# Substitutions in a minibinder against a Brevibacillus sporulation protein

The target is a sporulation protein from Brevibacillus.

Target sequence: MTERDGQAAEGEQELLRLYILFGLLFRAAMADWGRVRQVPLKLSYHWFFEELSRWAERQHHRLRRHLRQRGCVLLSARRERGVYVVQYRQRGYVREAVYSIEVLRAECQELARLWIMRQQAPRQDPGAMVPERHARRIGREEGEKAT

Starting binder sequence: KKLLTDKEAKKLLEKILAMFASQKPGVEEAAILLIAAMPYLSMPMKKYFVREVKKLFKKLNKTGPYDFTFREESAGGGVGVSVIIISKKPDKSN

A model of the two together, with the target as the first chain:
């Protein structure tokens, strides 16, 4: 317990941010897969998008449960004019968080890069769930969009 | 990508600060405008915006019905606003 509710609220803010990020990452992976499927490629990259989106979705659901356990409930979310506006209730308080989409997008990219690094490295945290690294489908892996 | 002139940016900031200071329902519009403006500001103007908003929030948080906080972009320049949190303070009356 922090010396006051301020630190607990700050931790819940971080959980909320991550919850939003994984939801956005899941949607971005699915949307990017839709675009990649329009390009005639010799190799299938379904594994990558399927695994990334599945991982993001699992984290999203896990974080939702954690937020609910801490009395934090998302009331609404909307996107407009380059921002993402979230209304939520936290311990009886109604709050609004206004996020920069540009920043959220950059953070999503960082999450994806960290996920990729974990797929390539030996397991470093035996307490973490063993990731599902085998895939029945292979996602796009070529660096044609190095951007 | 076209940046706002300093004159345009300062006018926009005045509007944004007035909207926050009004503390009326719908104050999230000020937050939307502030964050949406960030990509169109020069670095000196971003720093100016952040400084002025910090001053105003500190003042408003003392006595007003809302708590306003924000998070700056982290170190790589440390300038800009990544999120604004608007919380209505608990109503101690009935």

All structures and binding outcomes described here are computational predictions, not measurements.

## I86Q

Binder Ile86, on the second strand, pairs its backbone with target Glu96. The I86Q variant's predicted grip on the target is looser than before. Gln86 lies against target Tyr93 and hydrogen-bonds to Arg95, but the binder shifts, and its Ser82 loses a backbone bond to target Ser100. The new contacts apparently do not repay the disturbed pairing.

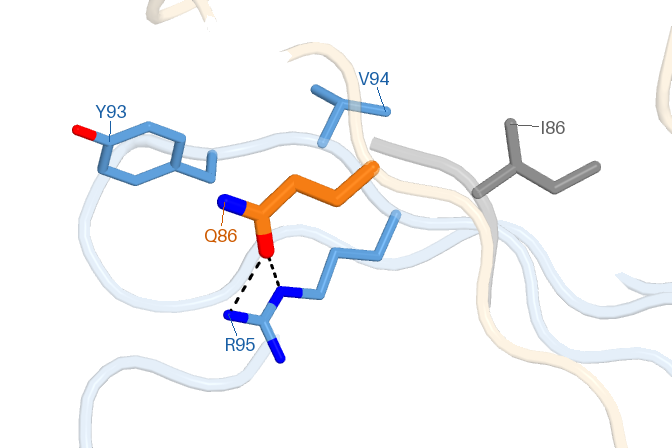
I86Q near target Tyr93 and Arg95, with the old binder superposed on the new pose, the old side chain gray, the new one orange and target residues blue. The close-ups each come from a single predicted structure, whose polar contacts are dashed; the description keeps to bonds found in a majority of the models.

## I32K and I35F

On the binder's second helix, Ile32 touches target Val83 and Val85, while Ile35 covers target Val83 and Val98 through Ser100. Together, I32K and I35F make predicted binding weaker. Phe35 keeps the same partners, but Lys32 gives up target Val85, and binder Glu29 loses its salt bridge to target Arg81. Lysine probably suits these valines poorly, though either substitution could be responsible.

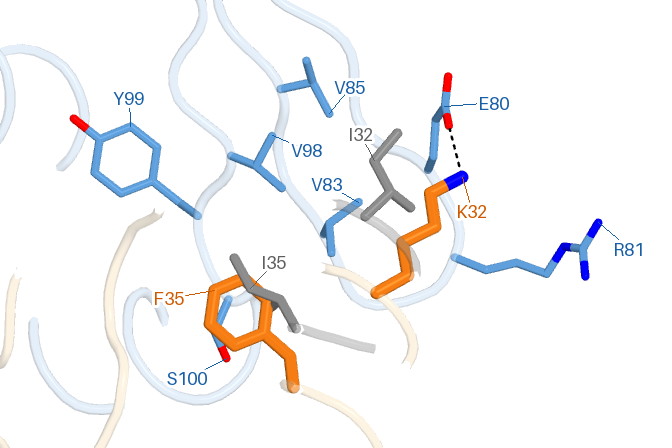
I32K and I35F beside target Val83, Val85 and Val98 through Ser100.

## E29D and I32Y

Binder Glu29 bridges to target Arg81, close to Glu80, and binder Ile32 rests on the target's valine pair. This variant shows much poorer computed binding. Tyr32 keeps both valines and adds target Val98, whereas Asp29 has no stable partner. Aspartate may be too short for the bridge, or the ring too bulky.

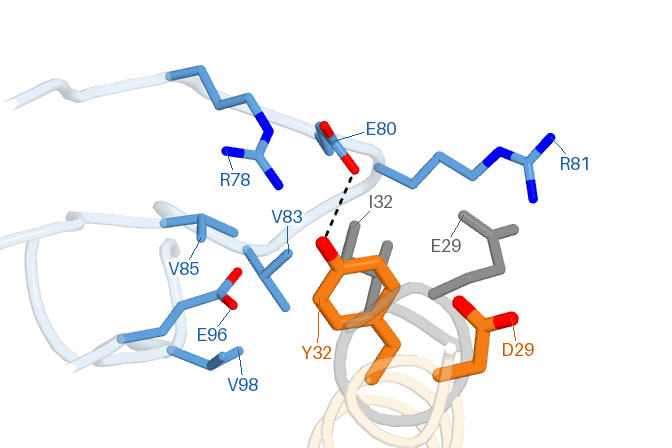
E29D and I32Y with target Glu80, Arg81, Val83, Val85 and Val98.

## I35K and I84V

Binder Ile35 sits on the hydrophobic patch around target Val98, and binder Ile84 pairs with that residue's backbone. With I35K and I84V, the modelled grip is far looser. No reliable binding arrangement emerges. Burying a lysine charge is a plausible cause, but its effect cannot be separated from the valine's.

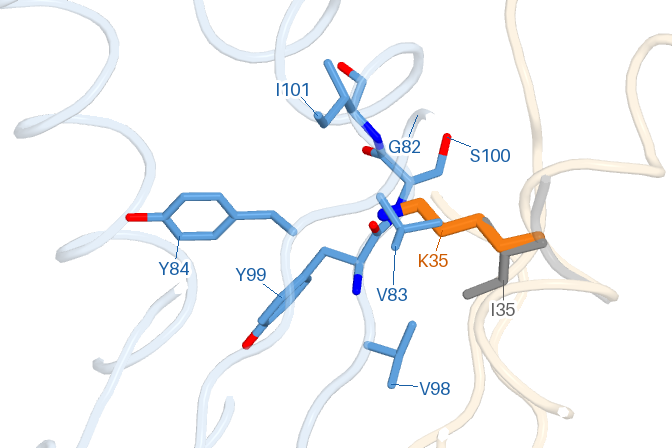
I35K superposed on the parent pose, near target Val83, Val98, Tyr99 and Ser100.

## A36Y and V83Y

Binder Ala36 only grazes target Arg81 and Val83, while the binder's own Val83 touches target Val98 and Tyr99. A36Y with V83Y makes predicted binding much weaker. Tyr36 gains nothing, and Tyr83 exchanges target Val98 for Arg17. A large ring may fit badly between the paired strand and the target, although neither tyrosine is tested alone.

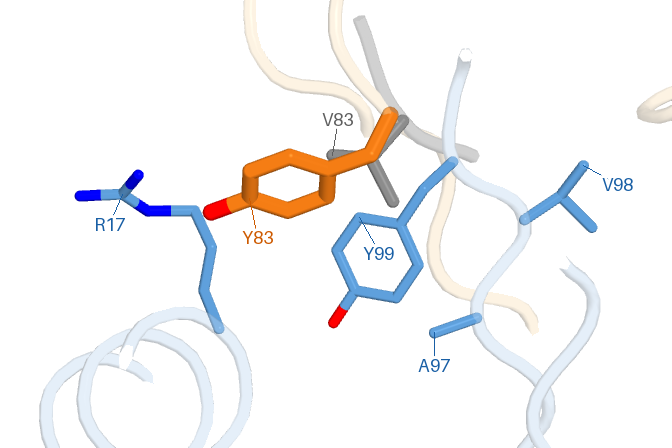
V83Y among target Arg17, Val98 and Tyr99.

## I35L and I86Y

Binder Ile35 covers the hydrophobic patch, and binder Ile86 pairs with target Glu96. The I35L and I86Y variant shows far poorer predicted binding. Leu35 retains its partners, but Tyr86 leaves that pairing to lean on target Arg95. The pose moves, with binder Val83 now bonding to the backbone of target Val98, which suggests a strand that slips with little compensation.

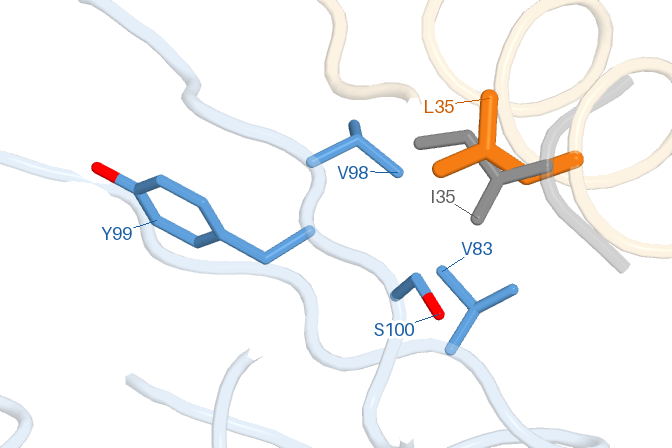
I35L against target Val83, Val98, Tyr99 and Ser100.

## I32L

Binder Ile32, which contacts target Val83 and Val85, now changes alone. The I32L variant's computed grip is looser than that of the parent sequence. Leu32 trades target Val85 for Glu80, and binder Ile35 comes away from target Val98 and Tyr99. Since the two isomers are similarly hydrophobic, shape seems to matter here.

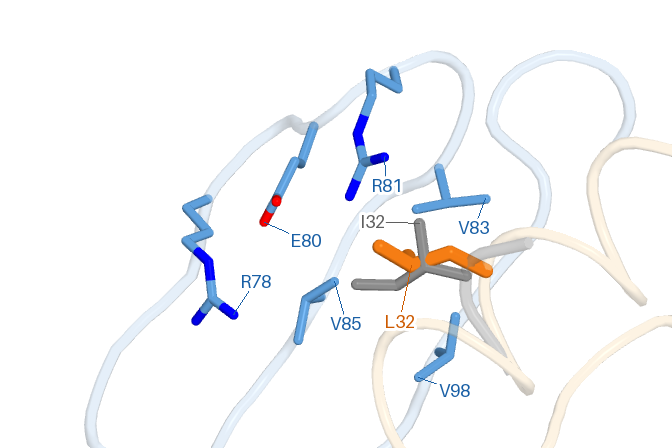
I32L near target Glu80, Val83 and Val85.

## E28I

Binder Glu28, on the second helix, lies against target Glu96 despite their like charges. E28I makes predicted binding much weaker. The model finds no dependable placement for the binder, so contacts cannot explain the result. Perhaps a wholly nonpolar group beside a carboxylate costs more than removing the repulsion saves.

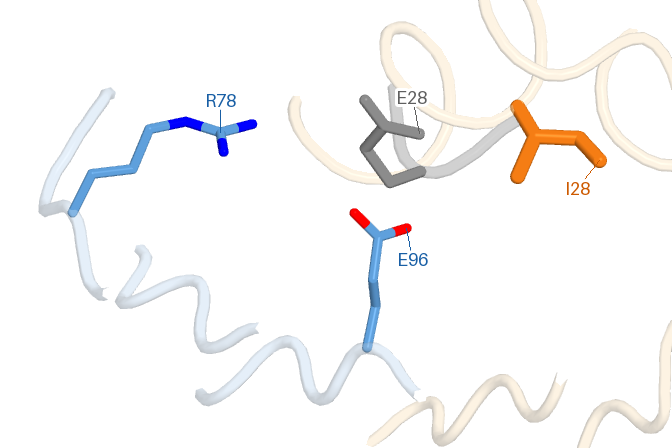
E28I superposed on the parent pose, beside target Arg78 and Glu96.

## P90W

Binder Pro90, in the loop after the second strand, rests on target Tyr93. The P90W variant shows much poorer modelled binding. Its pose is uncertain too. Proline's compact ring and restricted backbone may position this loop in a way tryptophan cannot.

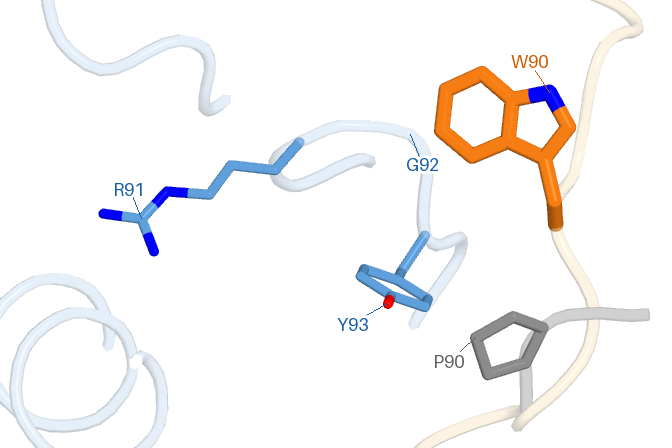
P90W superposed on the parent pose, near target Arg91, Gly92 and Tyr93.

## I85V

Binder Ile85 reaches from the second strand to target Gln13 and Ala97. The I85V variant's predicted grip is about as tight as before. Val85 keeps only the Gln13 contact, so the one with Ala97 appears dispensable. The parent sequence retains isoleucine.

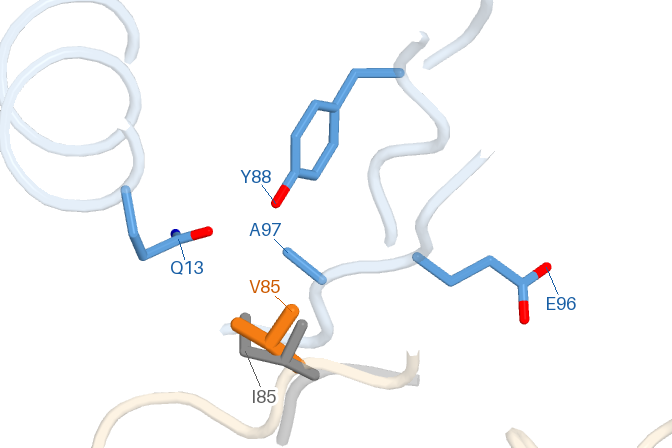
I85V with target Gln13 and Ala97.

## A36E

Binder Ala36 lies at the fringe of the interface, just brushing target Arg81 and Val83. A36E makes essentially no difference to computed binding and is not kept. Glu36 does form a salt bridge with target Arg81, but the cost of desolvating the charges may cancel the benefit.

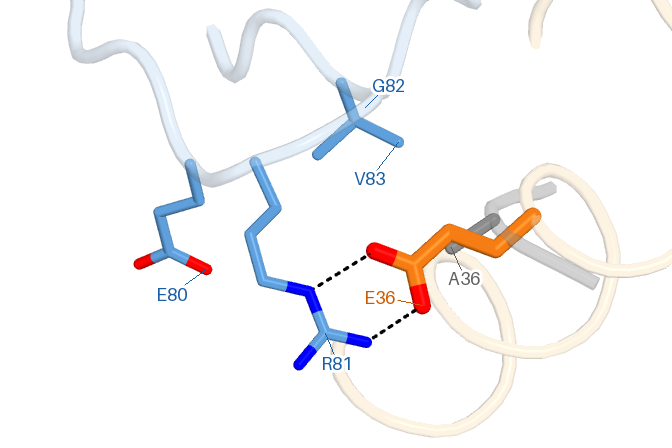
A36E beside target Arg81 and Val83.

## E28T

Binder Glu28 again starts out against the like-charged target Glu96. The E28T variant shows better predicted binding and becomes the parent sequence. Thr28 stays in contact and hydrogen-bonds to Glu96, although binder Ile35 loses target Tyr99. Isoleucine also removes the charge and is also beta-branched, so threonine's hydroxyl, perhaps with its smaller size, probably accounts for the difference.

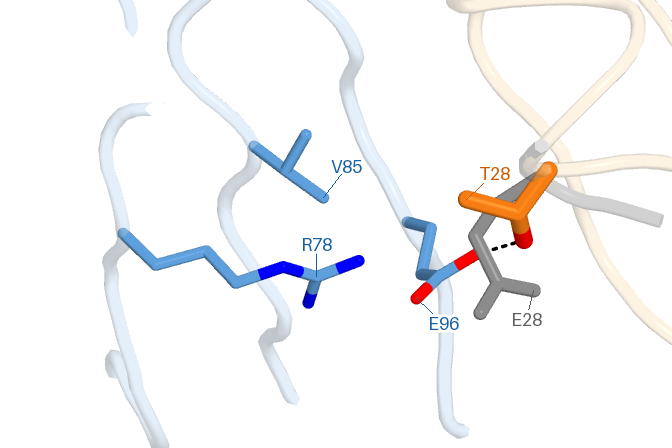
E28T with target Arg78, Val85 and Glu96.

## I35V

In this parent sequence, binder Ile35 touches target Val83 and Ser100. The I35V variant's modelled grip is tighter, and the substitution is carried forward. Val35 holds both partners and also meets target Val98. A smaller side chain touching more of the patch suggests that the helix can settle closer.

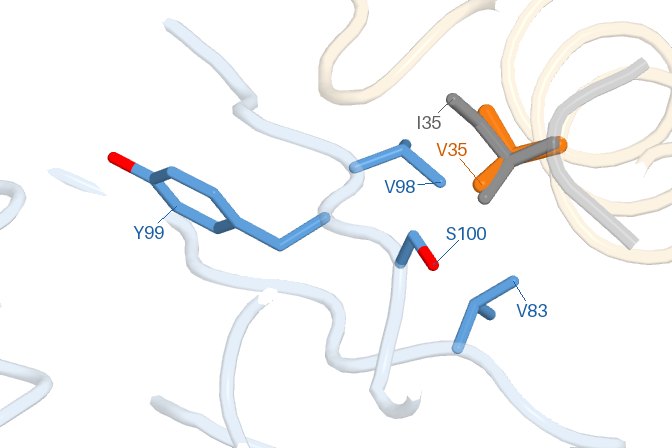
I35V against target Val83, Val98 and Ser100.

## A31Q

Binder Ala31, a helical turn from Val35, contacts target Val98. A31Q makes predicted binding far weaker. The binder no longer docks convincingly. The likeliest reading is that a snug nonpolar site accepts a methyl group but not a long polar side chain.

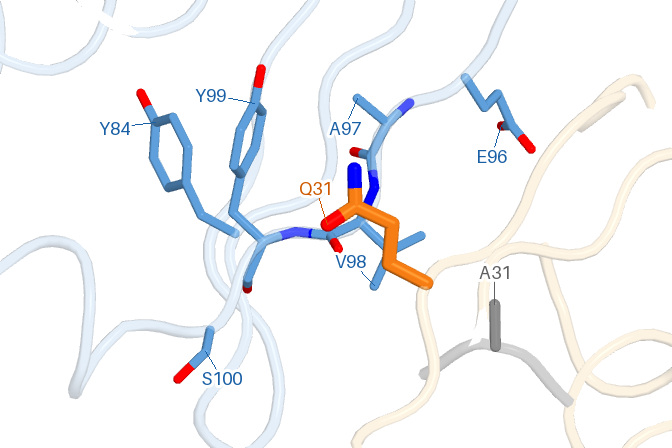
A31Q superposed on the parent pose, near target Glu96 through Ser100.

## I84T

Binder Ile84 pairs through its backbone with target Val98. The I84T variant shows much poorer computed binding. Thr84 hardly reaches the target, and the strand changes register: binder Val83 and Ile85 now pair with target Val98 and Glu96, respectively. Binder Ser82 loses target Ser100, and binder Lys1 its salt bridge to target Glu102. The larger hydrophobic side chain may help seat the strand.

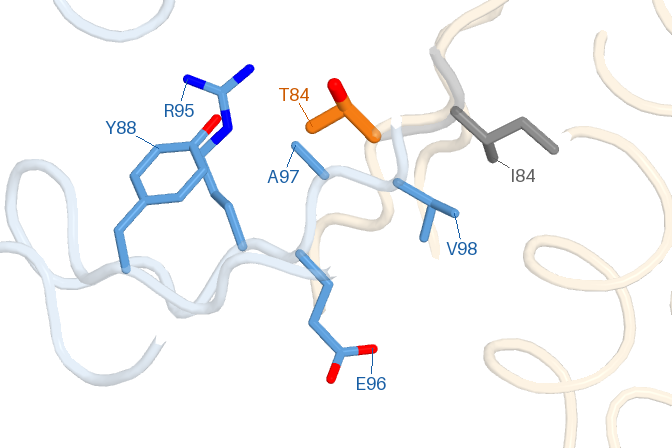
I84T near target Tyr88, Glu96, Ala97 and Val98.

## V81T

Binder Val81, earlier in the same strand, makes only glancing contact with target Ser100. The V81T variant's predicted grip is looser. Thr81 meets target Val103 and binder Glu73 bridges to target Arg17, but binder Ser82 loses target Ser100 and Val103. The losses along the strand seem to outweigh the gains.

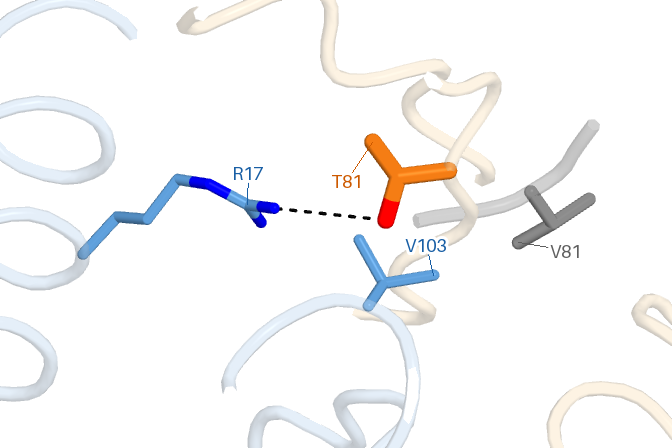
V81T with target Arg17 and Val103, the old binder superposed on the new pose.

## G78K and I86Q

Binder Gly78 has no lasting contact with the target, while binder Ile86 pairs with target Glu96. Together, G78K and I86Q make predicted binding stronger, and both are kept. Lys78 forms a salt bridge with target Glu102, and Gln86 again engages target Tyr93 and Arg95. The pose shifts and binder Ser82 releases target Ser100, but binder Val35, Glu73 and Ala75 gain target Tyr99, Arg17 and Ala106, respectively.

Anchors at both ends may make the shifted strand worthwhile. However, G78K is never tested alone, and the unfavorable prediction for I86Q alone comes from a different parent sequence, so neither substitution can take the credit.

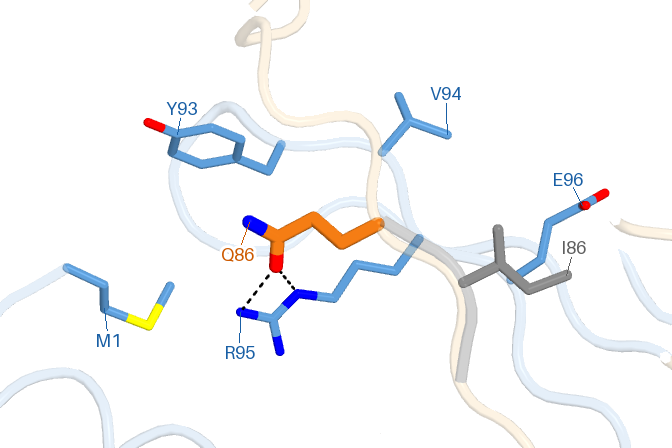
I86Q beside target Tyr93, Arg95 and Glu96.

## The design with E28T, I35V, G78K and I86Q

This combination ranks best in the series, with a confidently modelled interface and far better predicted binding than the start.

Final binder sequence: KKLLTDKEAKKLLEKILAMFASQKPGVTEAAILLVAAMPYLSMPMKKYFVREVKKLFKKLNKTGPYDFTFREESAGGKVGVSVIIQSKKPDKSN

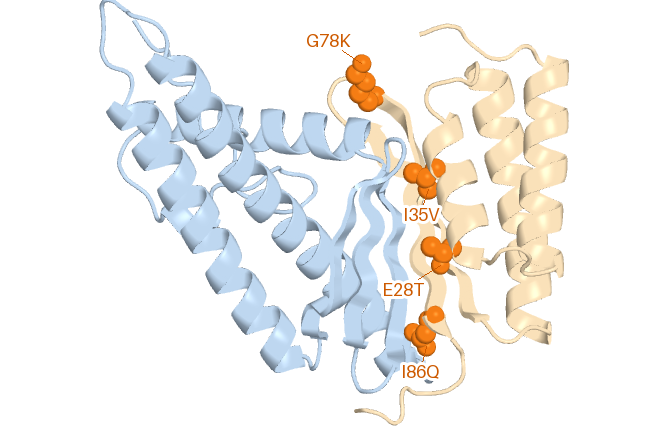
The final complex, with the target pale blue, the binder pale orange and side chains that differ from the start as orange spheres.

## What this target wants from a binder

The predictions favor a helix that lays compact nonpolar side chains on target Val83, Val85 and Val98: alanine at binder position 31, isoleucine at 32 and valine at 35. At the edge of that patch they prefer a small hydrogen-bond donor, binder Thr28, facing target Glu96. The best design also keeps binder Glu29 within reach of target Arg81.

They also favor a binder strand paired with the backbone of target Glu96 and Val98, finally through binder Ile85 and Val83, with hydrophobic Ile84 between them. Binder Lys78 and Gln86 are favored as a pair, engaging target Glu102 and Arg95. Around them, binder Arg71 and Glu73 complement target Glu14 and Arg17, and binder Pro90 rests on target Tyr93.

On the binder, the predictions argue against glutamate or isoleucine at 28, glutamine at 31, leucine at 32, threonine at 81 or 84, and tryptophan at 90. Lysines or aromatic rings on the valine patch, and tyrosines in the paired strand, also look unfavorable, though that evidence comes only from double substitutions.